# A nanobody against a PEP-CTERM protein

The target is a PEP-CTERM protein-sorting domain-containing protein from Planctomycetia, possibly just one domain of it: MKIATDFVCLAATLWAAAASAQLPPLPPMTNGDANLANNGMKHALVAYAGDALSVHLDAPPASPVTMTSGVGKSYDALFDVLEGKHFNSQHGWLPDGVLVPPAGAEVWIKRTGATTPAGAELHVYEGGMGNAMASWTMNEIYAADGAIWLWDRFMQHDLYVADLPGAYSVSFEVYLGDATTGDPLAGITPATTTFSFVVPAPEPAAAGLLLCGLLPVAAWRRGPDCLERRTTCRKS

The starting binder is a nanobody: QVQLQESGGGLVQAGGSLRLSCAASGNILSNDAMGWYRQAPGKEREFVAGIYRGYTKYADSVKGRFTISRDNAKNTVYLQMNSLKPEDTAVYYCAALRDTTFQAYWGQGTQVTVSS

Folding the sequences together gives this model.
């Protein structure tokens, strides 16, 4: 019976636990075109008046928004669905002024359709206002047409994830429904809107031909590769 | 760049009240999101309250007892904590999220201790 060896292993494991208390680093949640002028939140502003909901998208940044590349990147375990994918969270839901449902009702959001390039996938994960403001659950939502989501009428930014270059959109209906079941209230007109994204085609590899020792006549700007990979074993 | 400094923590008896302040230095805009998180010993940091353009959100565990507010002229966010319980004992952190960049900023924290 070798009891002495077990003490050393237990001491090492106690030191590792103290480093995991911090919130995970949030992946880049900005526009993927690397233009700071196109960063920022883009809200679907939801109002309720006169037995009708209405929605309008705020103007800056322009639609569609550009997805950020996760290709060749590593993220915390909570965000590992982004690895090898393209993503954006700039589209969000925000009340336009005071939005108060009738008693027993809440605001629900239903996916009514999605458009993707041929053979491409689009997935949506329940987010928040980033790490500063709310939990970031990363449960998949809006997985099929007709899927509904209960909105608490606070700013909400979900994470849209795509796999291939091209144009993407998701269409929604915003409606008042029973607070428990999500069944639509009669006599209240719903609102619709569409969130749009683009995944750019990969940059041409023409700059890579300079590795043979000659510069081309038309020089391509190649940024540094991601030099820092974050490797975390933390789970949410 | 942006720096956040919490104040107003301390020791209070259960059922008591405290008001936390978060003074921001630098160019925090009135459209930036701000909020409070807390971390109890041995637990992960958790959301407490947030404010964006006058809209507020609360964790279920504090709803009805805590109130977040913002004074844009003083560049300060407050957390009024009423009906305090021993389970509210934690280090409280102020946070800001820049509207245009999603860049997050954190304060250094202030200790709140609620004795039974």

Residues are numbered sequentially along each chain, without an antibody numbering scheme. The binder's CDR3 loop lies along target Gly40 and Met41, while CDR2 meets target Leu94 to Gly97, Asp152, Phe154 and Met155. CDR1 and the framework cover the target's surface from Met129 to Ala134, and the framework also reaches its Leu23.

Every structure and outcome here is computed, with nothing measured in a laboratory. Each round mutates the baseline, the best design up to that point.

## CDR2 and the nonpolar side chains of CDR3

Binder Thr56, in CDR2, only grazes target Phe154, so what does T56I do? It is predicted to destabilize the complex severely, and no reliable pose emerges. Such a faint contact does not explain so large a loss.

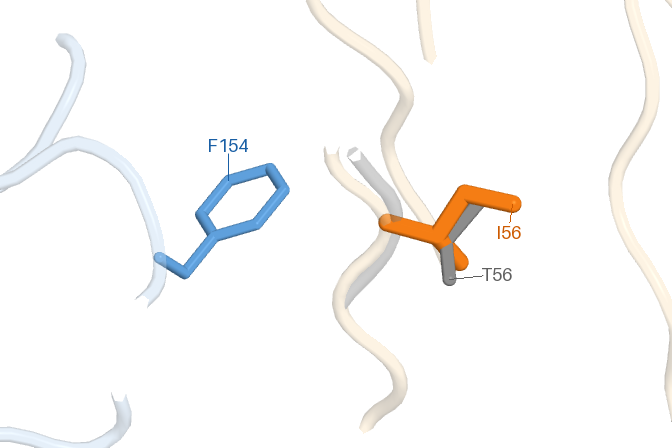
T56I, overlaid on the baseline pose beside target Phe154, with the old side chain gray, the new one orange and target residues blue. Only one of the repeated predictions is pictured each time, with dashes for its possible hydrogen bonds; only those that persist from model to model count as bonds in the text.

In CDR3, binder Leu97 rests against target Met41 and Met129. How does its isomer fare in L97I? The mutation is predicted to destabilize the complex and leaves the binding pose uncertain. Isoleucine is just as hydrophobic but branches nearer the backbone, so shape probably matters between these methionines.

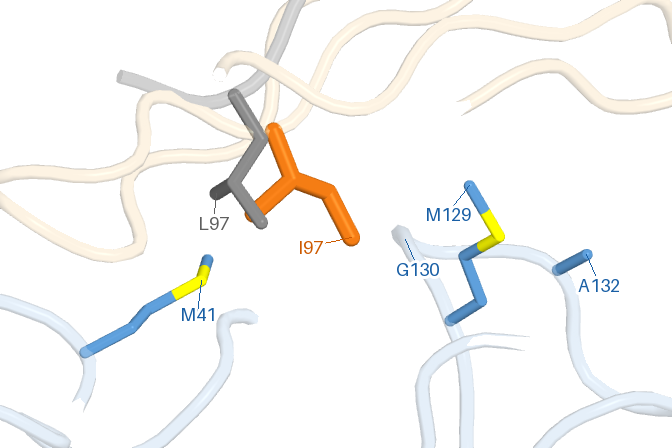
L97I with target Met41, Met129, Gly130 and Ala132.

What about F102I, which replaces a CDR3 ring lying against target Met29, Thr30, Met41, Ser89, Gln90 and His157? The complex is predicted to be strongly destabilized, with no convincing pose. A bulky branch next to the backbone may fit this partly polar patch poorly.

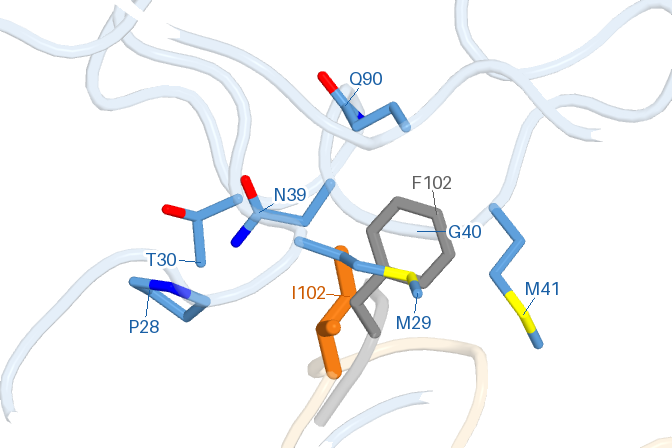
F102I with target Met29, Thr30, Met41 and Gln90.

How does L97H behave, putting a polar ring where the binder's leucine meets target Met41 and Met129? It is predicted to destabilize the complex. The histidine merely brushes target Met129 and Asn131, the binder shifts, and its framework Tyr37 loses hold of target Met133. Histidine seems a poor substitute for leucine's nonpolar packing.

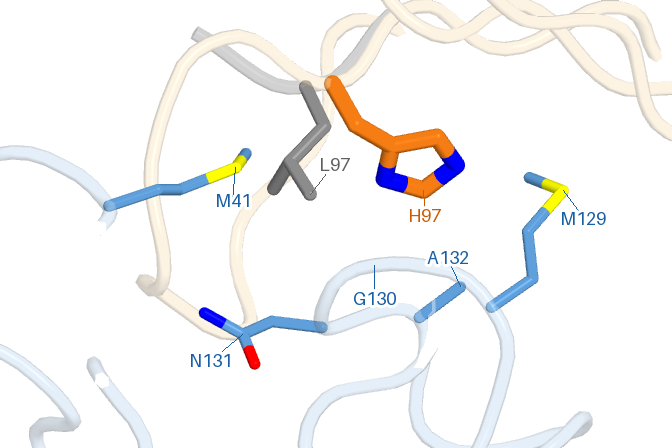
L97H with target Met41, Met129 and Asn131.

Binder Gly50, at the base of CDR2, makes only glancing contact with target Met133 and Phe154. What happens when G50D adds a side chain? The prediction is a destabilized complex. The aspartate meets target Met129, but the pose moves and binder Tyr37 loses its hydrogen bonds to the backbone of target Met133 and Ala134. A charge is probably awkward among these nonpolar neighbors.

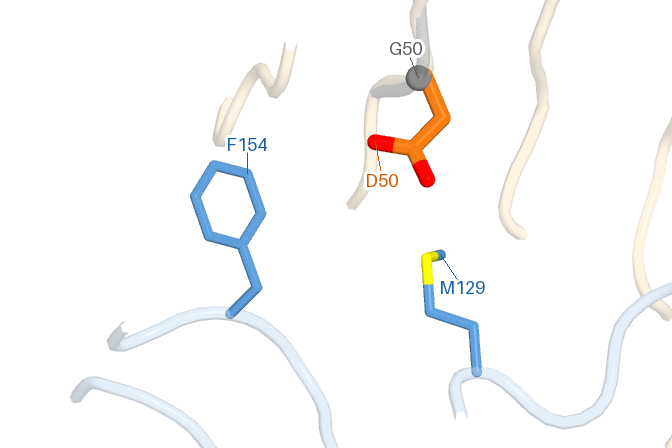
G50D near target Met129 and Phe154, with the old binder overlaid on the new pose.

## CDR3 alongside target Met41

Binder Asp99 forms a backbone-to-backbone hydrogen bond with target Met41. What does one more methylene do in D99E? It is predicted to stabilize the complex, and Glu99 enters the baseline. The hydrogen bond remains, and the residue now also packs against Met41, which is the likely benefit of the extra length.

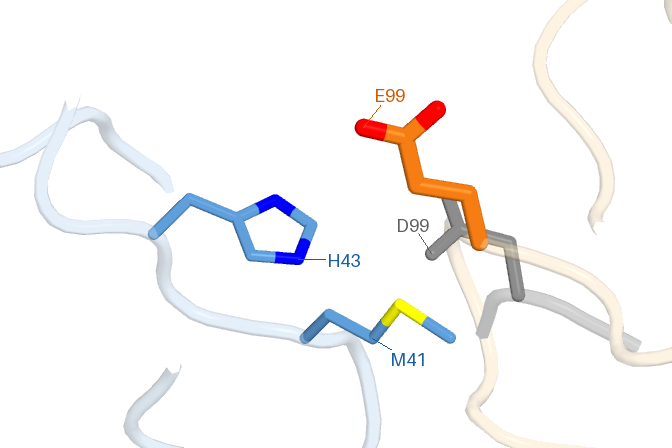
D99E with target Met41 and His43.

With binder Glu99 both bonding to and leaning on target Met41, what comes of the nonpolar swap E99L? A large destabilization is predicted, and the binder finds no dependable pose. Leucine could in principle make the same backbone bond, so the position seems to favor glutamate's unbranched stem or its polar tip.

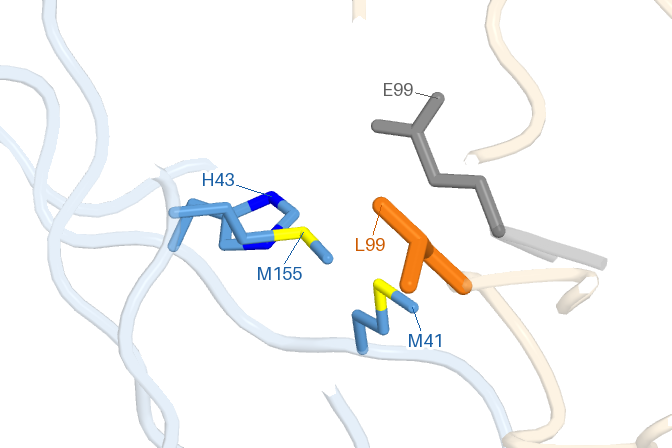
E99L overlaid on the baseline pose, with target Met41, His43 and Met155.

## CDR1 and its neighboring loops

Binder Gly35, in CDR1, has no lasting target contact, whereas Tyr55, in CDR2, touches target Pro95 and Phe154 and hydrogen-bonds to the backbone of target Gly97. How do G35T and Y55D act together? Predicted stability is essentially unchanged, so the baseline stays. The new threonine hydrogen-bonds to target Asn131 and touches Ala132, while the aspartate keeps only the Phe154 contact. Gains and losses may cancel.

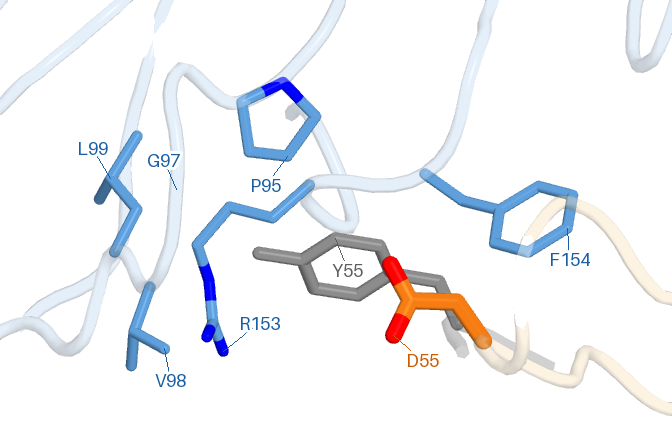
Y55D with target Pro95, Gly97 and Phe154.

What follows from pairing L97G with F102Y, when binder Leu97 touches target Met41 and Phe102 spans target Met29, Thr30, Met41, Ser89 and His157? The pair is predicted to destabilize the complex greatly, leaving no credible pose. Glycine removes packing and loosens the loop, while tyrosine needs room for a hydroxyl. Either could be responsible.

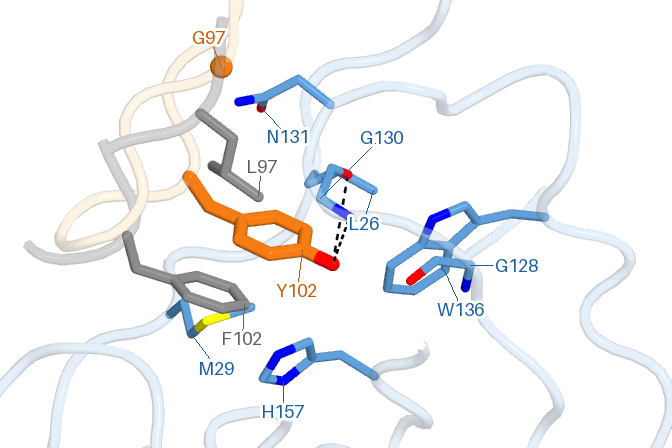
F102Y and L97G with target Met29, Gly130, Asn131 and His157.

Binder Met34, in CDR1, has no persistent contact with the target. Does M34K matter? The complex is predicted to be about as stable as before, and the mutation is not kept. The pose shifts, but lysine makes no regular contact either. This position usually faces a nanobody's core, so the result says little about the target.

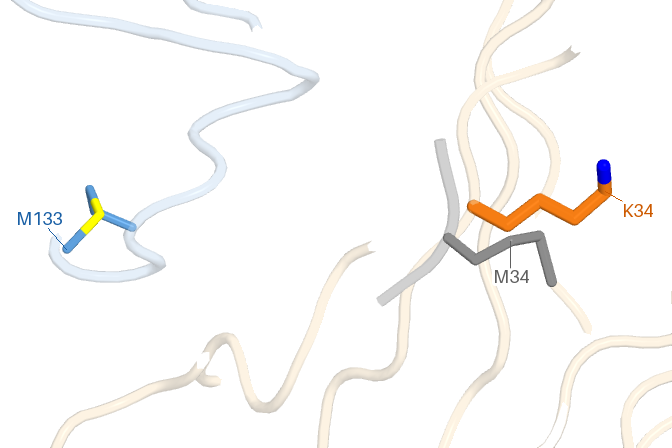
M34K with target Met133.

## Where CDR2 and CDR3 flank the site

Binder Tyr55 engages target Pro95, Gly97 and Phe154, and Phe102 covers the patch around target Thr30 and Met41. What if both rings become amides, through Y55N and F102N? Together they are predicted to stabilize the complex, and both join the baseline.

Binder Asn55 retains the Gly97 hydrogen bond and the Phe154 contact. Asn102 hydrogen-bonds to the backbone of target Met29 and touches Gly40 and Met41. The pose also adjusts, bringing binder Tyr37 against target Met129 and Ala132, and binder Leu97 against target Asn131. Small amides may suit these exposed backbone groups, though this round cannot divide the credit.

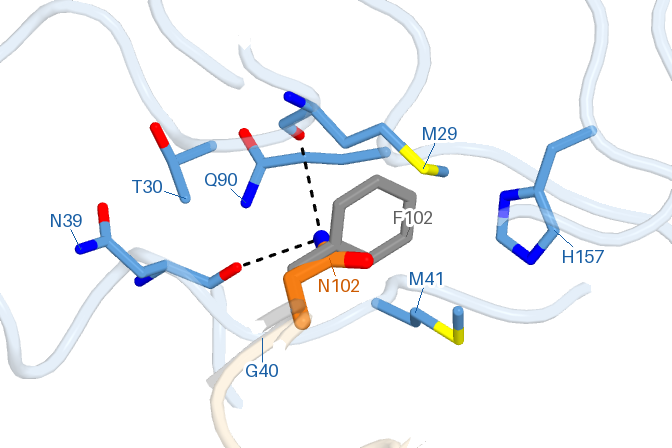
F102N with target Met29, Gly40 and Met41.

Binder Tyr52 sits against target Leu94, Phe154 and Met155, and Leu97 now lies along target Met129, Gly130 and Asn131. What is the effect of Y52V with L97S? The pair is predicted to destabilize the complex sharply, and no trustworthy pose results. Shrinking both side chains probably sacrifices hydrophobic packing, but their separate costs are unknown.

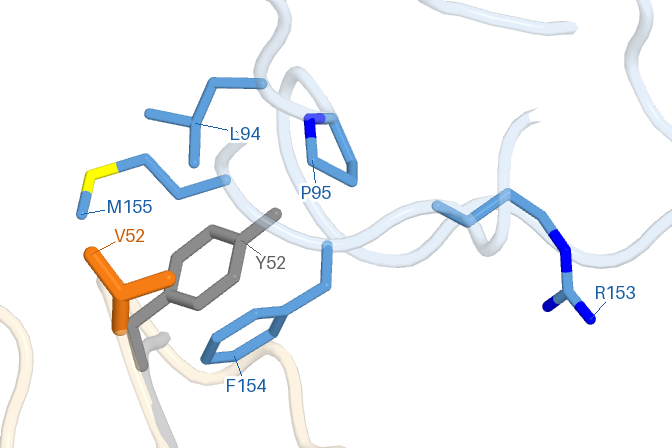
Y52V with target Leu94, Phe154 and Met155.

In this baseline, binder Glu99 reaches target His43 as well as Met41. How does a return to aspartate, E99D, turn out? It is predicted to destabilize the complex heavily. The backbone bond survives, but packing on both residues disappears, and the shifted binder loses contacts with target Met129, Asn131 and Ala132. Since the charge is the same, reach appears to be the difference.

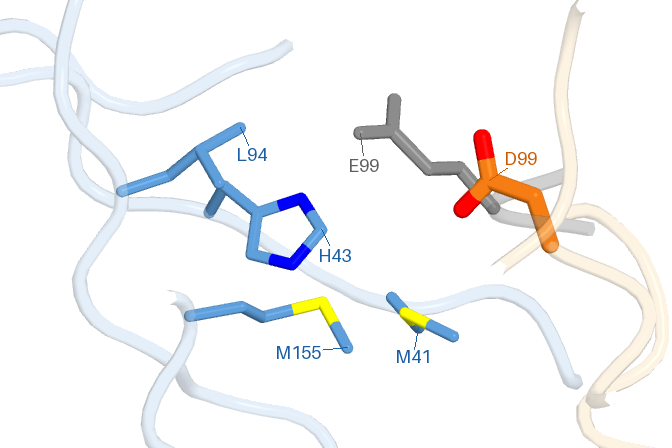
E99D with target Met41 and His43.

Binder Asn102 bonds to the backbone of target Met29 and touches Gly40 and Met41. What does restoring the ring with N102F change? Predicted stability hardly moves, and asparagine stays. Phenylalanine trades the hydrogen bond for packing on target Thr30, Met41, Ser89, Gln90 and His157. Because either residue serves, the earlier gain from the two asparagines probably owes more to Y55N.

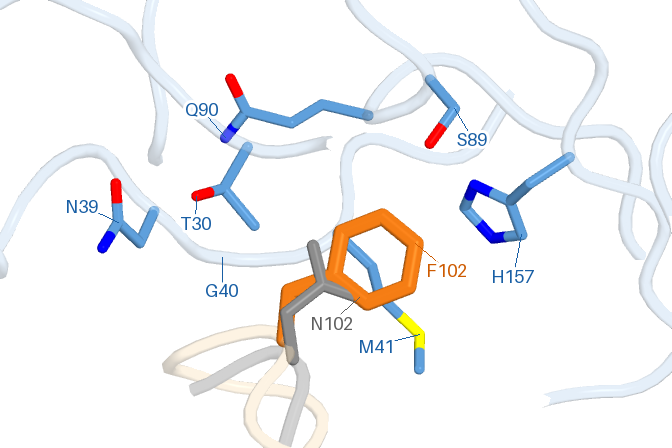
N102F with target Thr30, Met41, Ser89, Gln90 and His157.

In CDR2, binder Gly54 has no consistent target contact, while Lys57 forms a salt bridge with target Asp152 and leans on Phe154. How do G54L and K57R fare together? A major destabilization is predicted. Arginine keeps both partners and leucine finds none, yet the pose slides, costing contacts with target Met129, Gly130 and Ala132. Losing glycine may distort the turn, or the bulkier arginine may displace the binder.

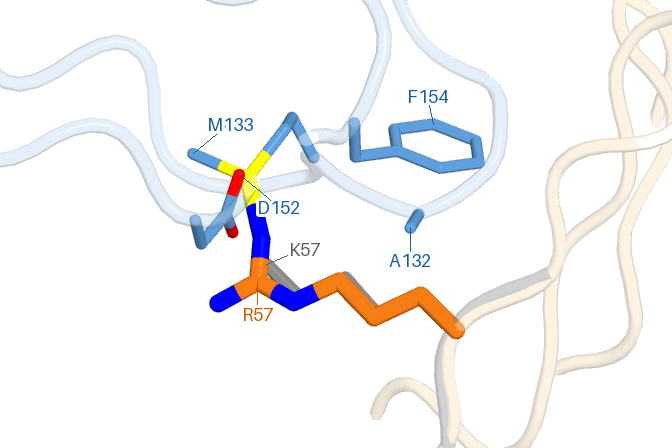
K57R near target Asp152 and Phe154, with the old binder overlaid on the new pose.

What about Y52R with L97Y, replacing the binder side chains that face target Leu94, Phe154 and Met155 on one side and Met129 to Asn131 on the other? This combination is predicted to destabilize the complex drastically, with no well-defined pose. Arginine brings charge to a hydrophobic patch and tyrosine may crowd the leucine's space, though neither is tested alone.

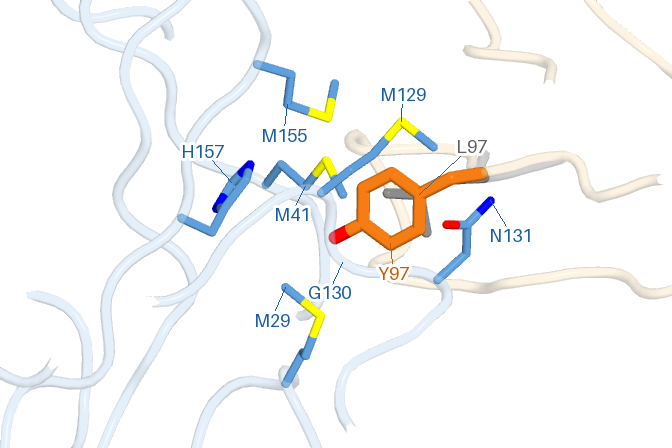
L97Y overlaid on the baseline pose, with target Met41, Met129, Gly130 and Asn131.

## CDR1 among the target's methionines

Binder Ala33 touches target Met129 and Met155. What does A33P do here? It is predicted to stabilize the complex and is carried into the baseline. Proline packs against target Met41 and Met155, while binder Tyr52 gains target His43, and framework Arg45 and Trp106 reach target Leu23. The nonpolar ring probably fits the methionines well and may also stiffen CDR1.

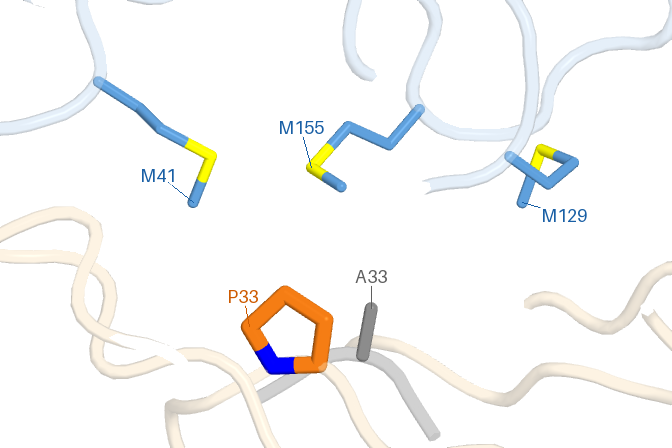
A33P with target Met41, Met129 and Met155.

## What the target asks of a binder

The best design carries A33P, Y55N, D99E and F102N, and is predicted to form a far more stable complex than the starting nanobody: QVQLQESGGGLVQAGGSLRLSCAASGNILSNDPMGWYRQAPGKEREFVAGIYRGNTKYADSVKGRFTISRDNAKNTVYLQMNSLKPEDTAVYYCAALRETTNQAYWGQGTQVTVSS

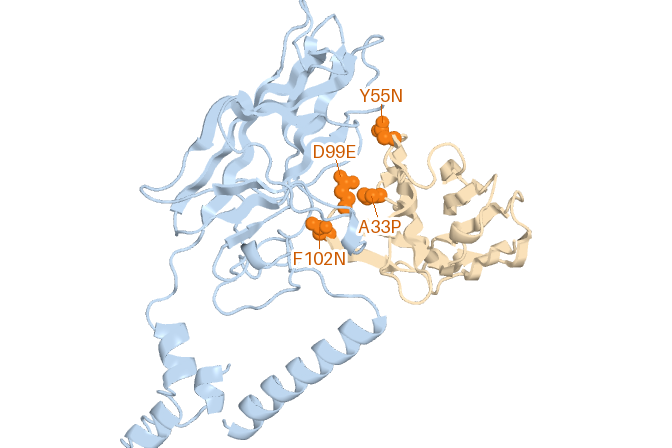
The final complex, with the target pale blue, the binder pale orange and the side chains that differ from the start as orange spheres.

The predictions favor a close nonpolar fit around target Met41 and Met155, with proline at binder position 33 and leucine at 97. Binder Tyr52 covers target His43, Leu94, Phe154 and Met155, though it was only ever changed alongside Leu97. In the framework, Tyr37 and Phe47 meet target Ala132 and Met129, respectively, and Arg45 and Trp106 meet Leu23.

Around that center, the models favor hydrogen bonds to the target's backbone: binder Asn55 to Gly97, Glu99 to Met41, Thr100 to Gly40 and Asn102 to Asn39. Position 99 prefers glutamate's reach, despite the like charge of target Asp58 nearby. Position 102 accepts asparagine or phenylalanine, and binder Lys57 supplies a salt bridge to target Asp152.

The predictions argue against aspartate at binder position 50, isoleucine at 56, 97 or 102, histidine at 97, and leucine or aspartate at 99. They also disfavor the tested pairs that replace Leu97, and G54L combined with K57R. Even swaps that preserve charge or hydrophobicity can be costly in these models, so side-chain length and branching deserve as much attention as chemical class.